# Designing a minibinder for clathrin heavy chain

The target is clathrin heavy chain from green plants (Viridiplantae).

Target sequence: MYKDAMDLQRKDKLYKDAMETAAQSGESDLALELLQFFTDEKKPECFAACLFTCYELIKPDVALELAWMNGMMEYVMPFVIQFVREYSNKVDNLVQEKKDRANAETTAEEEAKAQAAQANMYASLLPPALPAAPGQGIPPDQMAAYQAAQQQQQMYGGY

Starting binder: RRRRRSEEEEEEEEDEEEERFFRRLKRLLRRLAELVERDDDDDDDLEEIRRLLREIIRLIRRGWRFGGFFLDEEEEEEFIRRWRRLVRRFRR

A model of the two together, with the target as the first chain:
Amino acid sequence: MYKDAMDLQRKDKLYKDAMETAAQSGESDLALELLQFFTDEKKPECFAACLFTCYELIKPDVALELAWMNGMMEYVMPFVIQFVREYSNKVDNLVQEKKDRANAETTAEEEAKAQAAQANMYASLLPPALPAAPGQGIPPDQMAAYQAAQQQQQMYGGY
Amino acid sequence: RRRRRSEEEEEEEEDEEEERFFRRLKRLLRRLAELVERDDDDDDDLEEIRRLLREIIRLIRRGWRFGGFFLDEEEEEEFIRRWRRLVRRFRR
Repeated sequence: MYKDAMDLQRKDKLYKDAMETAAQSGESDLALELLQFFTDEKKPECFAACLFTCYELIKPDVALELAWMNGMMEYVMPFVIQFVREYSNKVDNLVQEKKDRANAETTAEEEAKAQAAQANMYASLLPPALPAAPGQGIPPDQMAAYQAAQQQQQMYGGY
Repeated sequence: RRRRRSEEEEEEEEDEEEERFFRRLKRLLRRLAELVERDDDDDDDLEEIRRLLREIIRLIRRGWRFGGFFLDEEEEEEFIRRWRRLVRRFRR
């Protein structure tokens, strides 16, 4: 359905519509067919517009080769530059997200160490060894600290 | 005839430079695609990808200006403005 619509639009010289149809299709083959058509017809502005419209469907090394063979390097190079910049931004975001996650884990580990150190301080201040308090077990605060530390260790240790 | 730099020698030198630029850029883009396809987030691989991207950008800026695509700064700005205008026409 998309191919028939694109072919009709192309034959009627409705090139913007043809480009949008190829982009909506999500089919790389249709985008490349239209791109090849514009190089064969020596329409460099349509070639550049097609690169923009079908940006996510066109591989930069394929576009570069088509432009080289058809003398359209001035029209492909902004596309290549944009692709490289966008991918560089994606990698930088991945690196930053990885650092943010590592920092969050470090901060939680430092908080767990601080809580454990605080619990050890409370333990070294031990309540007087007074046997008069029935139910003398682990205080709820110490139990929560141990459970929190165990959970933090499991989350960290499971990577 | 003496070996003076003729217009023919300058054209051949420019053609060789453009072909070297094209072959190197194509090779770098292909290598980038290979690293991306591995799809791992190992720190060494991410660093290698970042170095590759910097080399590609450096090559484009040097080759784009020396390979006969830019004659001066005004023409470079003109090409970028034409691209941005095309981009705006299709951003809806």

All structures and binding effects here are computed, and none is measured.

## Design 1

Q: With L25→R and L86→F in the starting binder, is predicted binding tightened or loosened?

A: Loosened, by the look of it, so the start remains the template. Binder L25, in helix 1, rests against target L64 and M77, while L86 in helix 3 only grazes target E45. The variant cannot be placed reliably, but a charge on that nonpolar patch is a plausible cause.

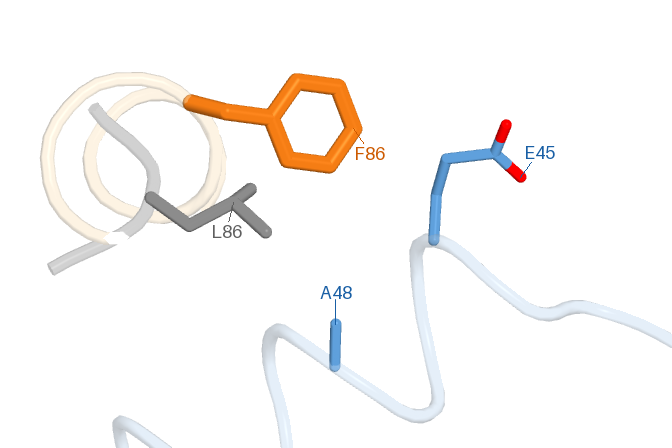
L86→F near target E45 and A48, with the old side chain gray, the new one orange and target residues blue. In every panel, a dashed line is a polar contact in that particular model; the text follows the consensus of the predictions, so the two can differ.

## Design 2

Q: Is the F22→W, L86→R variant predicted to bind less well than the template?

A: No, about as well, and neither substitution is kept. In helix 1, the larger ring retains target L64 and W68 and trades E65 for M73 and M77, with no evident net gain. Binder R86 stays peripheral, brushing target Y75.

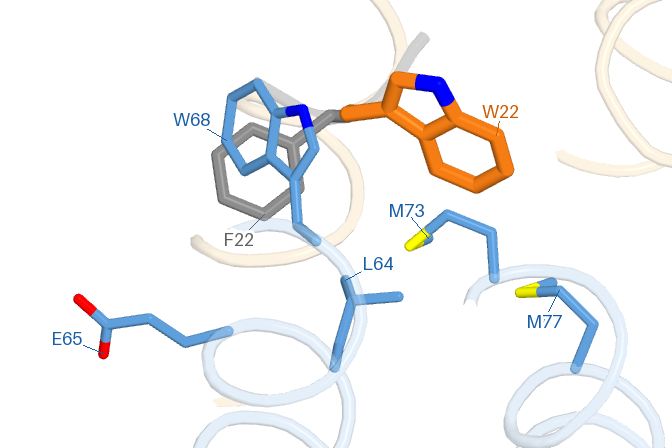
F22→W with target L64, E65, W68, M73 and M77.

## Design 3

Q: How do E19→D, F21→R, L25→A and F90→L compare with the template?

A: The variant probably underperforms and is dropped. Binder E19 and F21 only skim the target, whereas L25 covers target L64 and M77, and F90 covers M19 and A49. Shrinking those two may cost nonpolar contact, though no dependable pose emerges to confirm it.

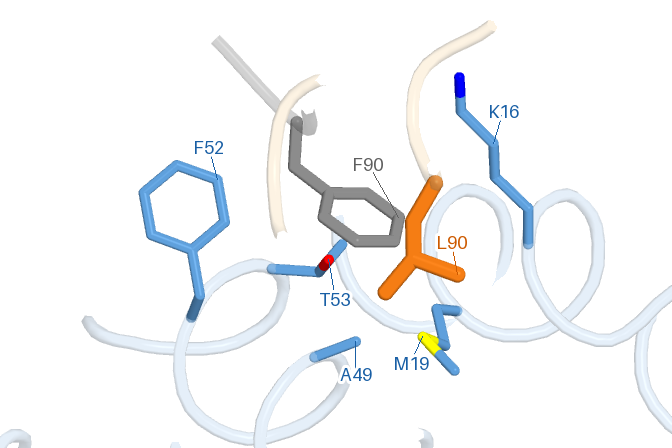
F90→L, overlaid on the earlier pose, near target M19, A49 and F52.

## Design 4

Q: Does I57→K tighten or loosen predicted binding?

A: It appears to tighten it, and this becomes the template. In helix 2, lysine preserves isoleucine's contact with target V84 and adds a hydrogen bond to S88. A long carbon stem with a polar tip seems to suit these unlike neighbours.

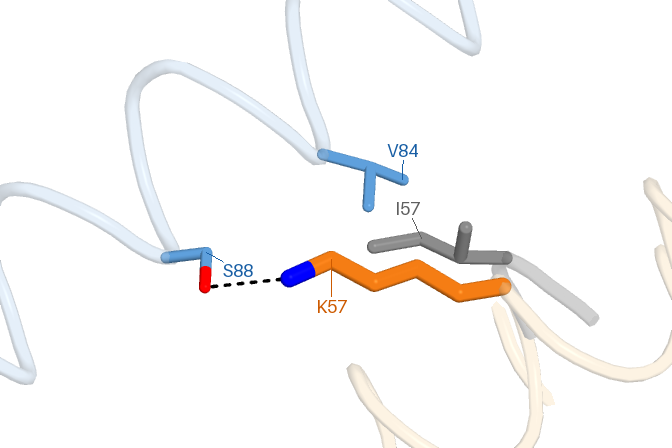
I57→K with target V84 and S88.

## Design 5

Q: Is the L29→V, L32→Q, D41→Y, L53→N variant expected to bind less well?

A: Yes, far less well, so it is discarded. Binder L29 sits against target P60, D61, L64 and V80, L32 against F83, and L53 against V84 and S88; the backbone of loop residue D41 hydrogen-bonds to target K98. Smaller or polar replacements for the leucines may erode this largely nonpolar face, but the pose is too uncertain to tell.

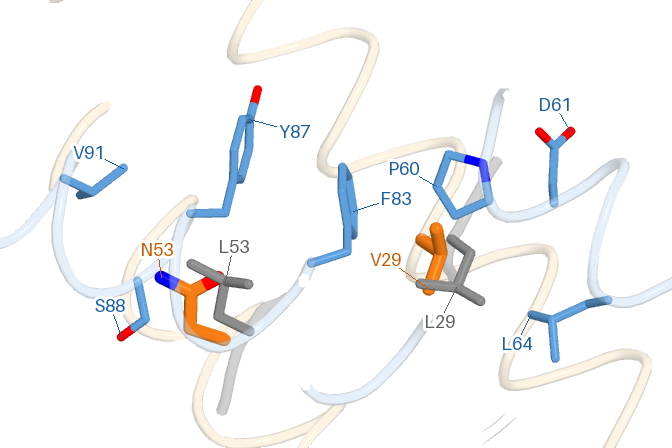
L29→V and L53→N near target P60, L64, F83, Y87 and S88.

## Design 6

Q: How do K26→L and A33→M affect the binder?

A: It probably outperforms the template, which it replaces. Binder L26 gives up lysine's salt bridge to target E65 but lies against D61, L64, E65 and W68. Further along helix 1, alanine hardly reached target D61, whereas M33 meets K59, P60, D61 and F83. Broader packing may outweigh the lost charge pair, though neither substitution is tested alone.

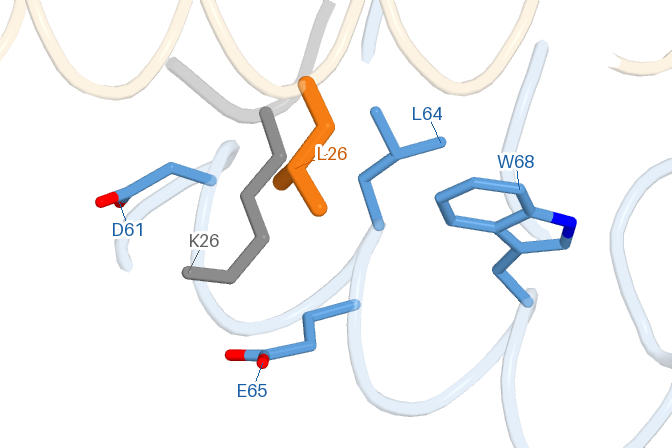
K26→L with target D61, L64, E65 and W68.

## Design 7

Q: With I49→F, is modelled binding tightened or loosened?

A: Greatly loosened, it seems, and the template stands. Both side chains reach from helix 2 to target Y87 and V91, while binder L46 loses target L94. The ring may fit awkwardly, but the contacts do little to explain so large a drop.

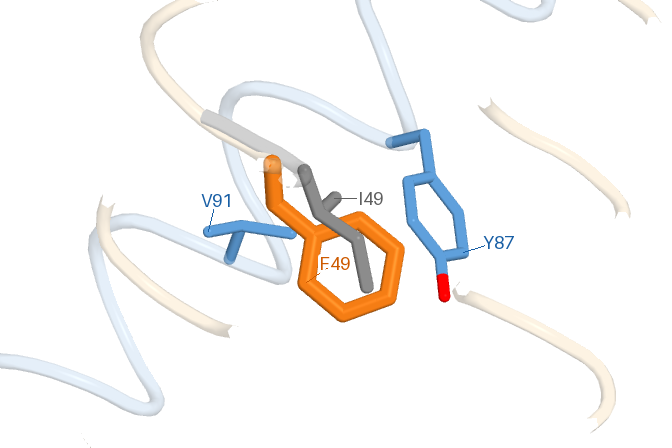
I49→F with target Y87 and V91.

## Design 8

Q: Is the D43→I, R50→F variant predicted to bind less well?

A: Yes, much less well, and it is set aside. Binder D43 and R50, both in helix 2, form salt bridges with target K98 and D92 respectively. Nonpolar replacements remove both, and F50 keeps target V91 but loses V95. This end of the site appears to reward complementary charges.

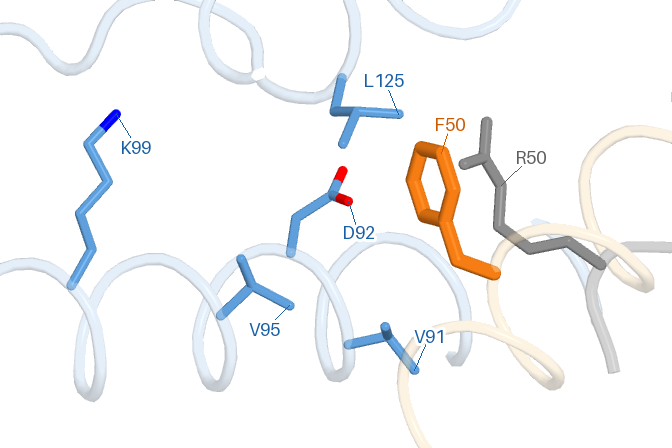
R50→F with target V91, D92 and V95.

## Design 9

Q: How does the binder fare with V36→L and K57→I?

A: It probably falls far short of the template, so neither is kept. Binder L36, in helix 1, adds target F83 to its Y87 contact, but I57 forfeits the hydrogen bond to target S88. The pose shifts, parting binder R23 and L26 from target W68. Reversing design 4 likely contributes, and leucine's extra bulk may too.

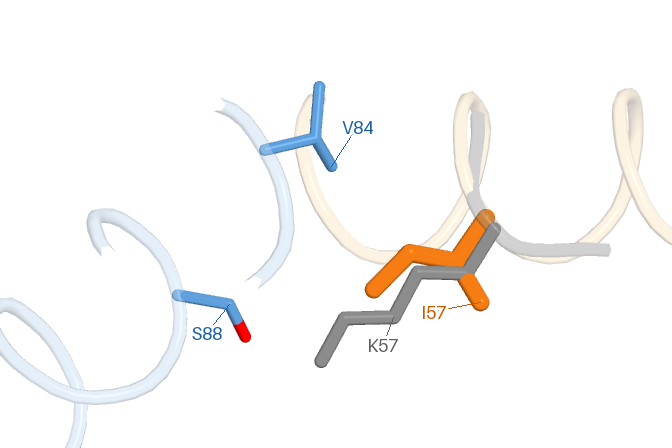
K57→I with target V84 and S88.

## Design 10

Q: Do F22→A, F66→P, F79→V and R92→Q tighten or loosen predicted binding?

A: They seem to tighten it, and all enter the template. Binder A22 keeps target W68 but loses M73, and V79 in helix 3 still meets target P78. Loop position 66 makes no lasting contact either way, while terminal Q92 loses a backbone hydrogen bond to target K16. Binder L29 regains target P60, but the contacts offer no clear explanation.

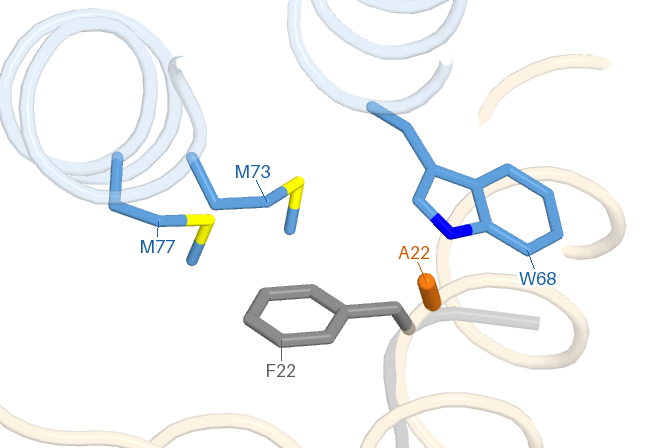
F22→A with target W68, M73 and M77.

## Design 11

Q: Is the L26→I, E76→D, L86→M, R91→M variant expected to bind less well?

A: No, about equally well, and the template is unchanged. Binder I26 loses target D61 but retains L64, E65 and W68. In helix 3, D76 still touches target I81, M86 leaves E45, and M91 exchanges F52 for M19 and A49 while holding K16. These gains and losses may cancel.

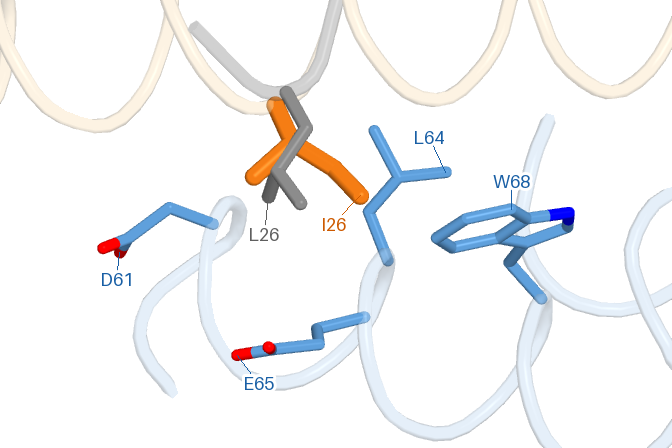
L26→I with target D61, L64, E65 and W68.

## Design 12

Q: How does L53→W compare with the template?

A: It probably performs far worse and is not kept. Leucine nestles among target V84, Y87 and S88, whereas tryptophan loses Y87, and binder W64 parts from target M77. The large ring may fit poorly between helix 2 and the target.

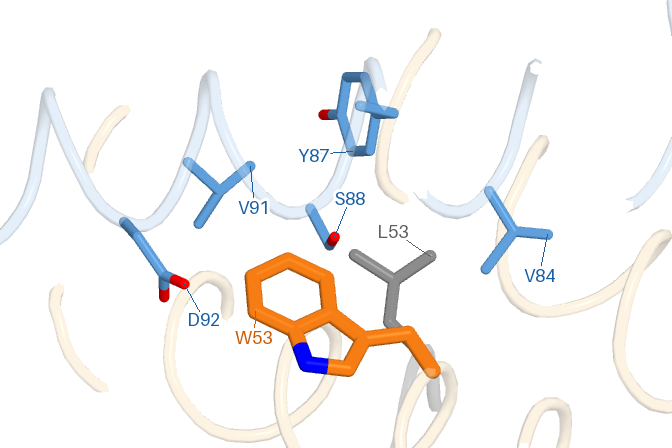
L53→W with target V84, Y87 and S88.

## Design 13

Q: With L26→M, D42→Y, E77→W and W83→I, is predicted binding tightened or loosened?

A: Loosened, apparently, and the template stays. Binder W83, in helix 3, hydrogen-bonds to the backbone of target A48 and touches L51, F52, P78, F79 and Q82; isoleucine retains only P78. Binder W77 still touches target R85 but cannot form glutamate's salt bridge. These losses plausibly outweigh a new hydrogen bond from loop residue Y42 to target Y87, while M26 preserves leucine's contacts.

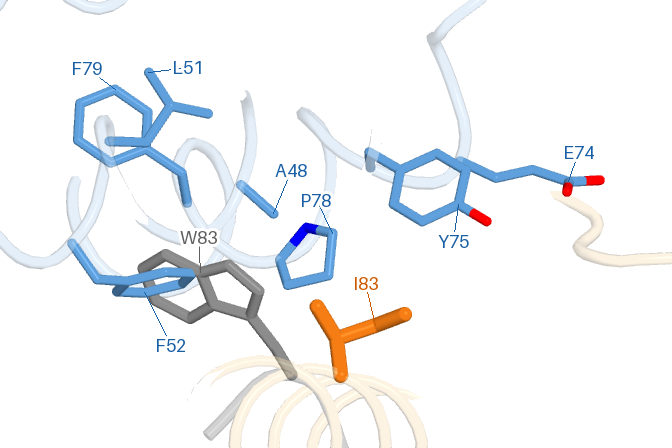
W83→I with target A48, L51, F52, P78 and F79.

## Design 14

Q: Is the L25→G, R50→L, I80→N, R91→Q variant predicted to bind less well?

A: Yes, by a wide margin, and it is dropped. Binder G25 loses target M77 and scarcely reaches L64, and L50 loses the salt bridge to target D92. In helix 3, N80 lets go of target I81 and Q82, and Q91 of K16 and F52. Every helix gives something up, so no single cause stands out.

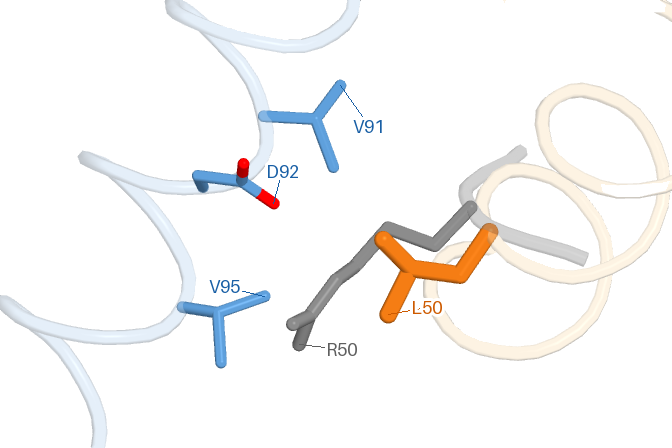
R50→L with target V91, D92 and V95.

## Design 15

Q: How do L29→Y and I60→A affect the binder?

A: It probably underperforms the template, so both are left behind. Binder Y29 keeps leucine's contacts, adds target V84 and hydrogen-bonds to the backbone of V80. In helix 2, A60 retains target I81 but loses M77, as does binder W64. Uncovering that methionine may cost more than tyrosine gains, or the ring may be a poor fit.

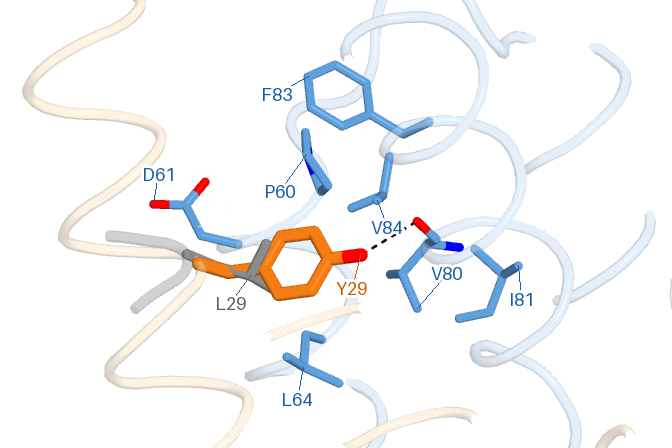
L29→Y with target P60, D61, L64, V80 and V84.

## Design 16

Q: Do L53→W and L86→R tighten or loosen modelled binding?

A: They appear to loosen it greatly, leaving the template in place. Binder W53 again loses target Y87, and R86 lacks leucine's contact with target E45. Tryptophan is the likelier cause, since it produces a large predicted drop alone in design 12.

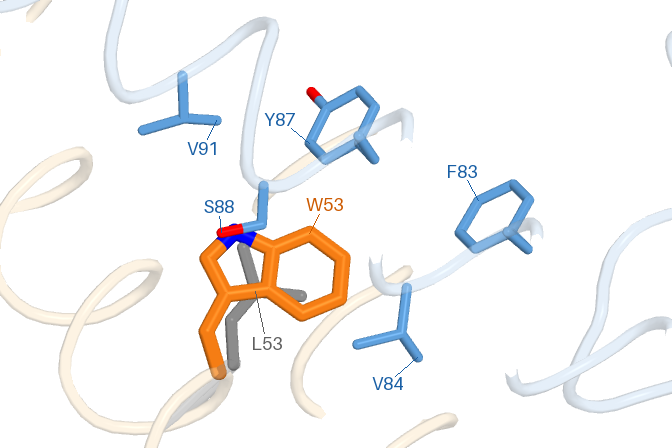
L53→W with target V84, Y87 and S88.

## Design 17

Q: Is the R84→E, R91→L variant expected to bind less well?

A: No, it is predicted to bind better, and both are kept. In helix 3, E84 settles against target F52, which R84 only grazed. Binder L91 gives up F52 and a backbone hydrogen bond to target K16, but lies against K16, M19 and A49. Removing positive charge near that lysine may help, yet M91 reaches the same residues in design 11 without overall gain, so the credit stays with the pair.

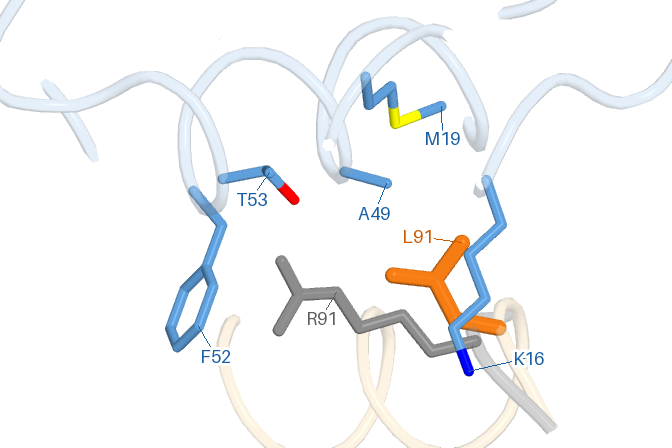
R91→L with target K16, M19, A49 and F52.

## What this target wants

Design 17 is the best overall and is predicted to bind far better than the start. It carries F22→A, K26→L, A33→M, I57→K, F66→P, F79→V, R84→E, R91→L and R92→Q.

Final binder: RRRRRSEEEEEEEEDEEEERFARRLLRLLRRLMELVERDDDDDDDLEEIRRLLREIKRLIRRGWRPGGFFLDEEEEEEVIRRWERLVRRFLQ

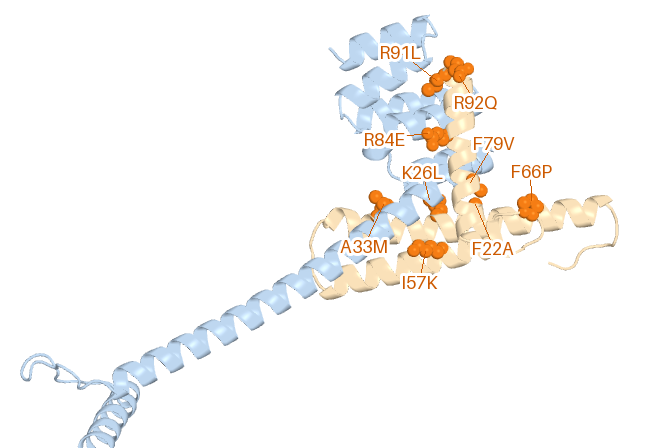
The final complex, with the target pale blue, the binder pale orange and side chains that differ from the start as orange spheres.

The predictions favor nonpolar, non-aromatic side chains along helix 1: binder L25, L26, L29 and M33 cover the target surface around P60, L64, W68, M77 and F83. Binder position 22 is more permissive, accommodating alanine or a ring.

In helix 2, they favor binder I49 and L53 against target Y87, and I60 against M77 and I81. Polar groups belong where they have partners: binder K57 with target S88, D43 with K98, and R50 with D92.

In helix 3, the favored design keeps binder W83 among target A48, F52 and F79, pairs E77 with target R85, and sets I80 against target I81 and L91 against M19 and A49.

The clearest changes to avoid are phenylalanine at binder position 49 and tryptophan at 53, each predicted to be very costly alone. Evidence from combined substitutions also argues against shrinking or charging L25, shrinking I60 or W83, and trading the salt bridges of helix 2 for nonpolar side chains.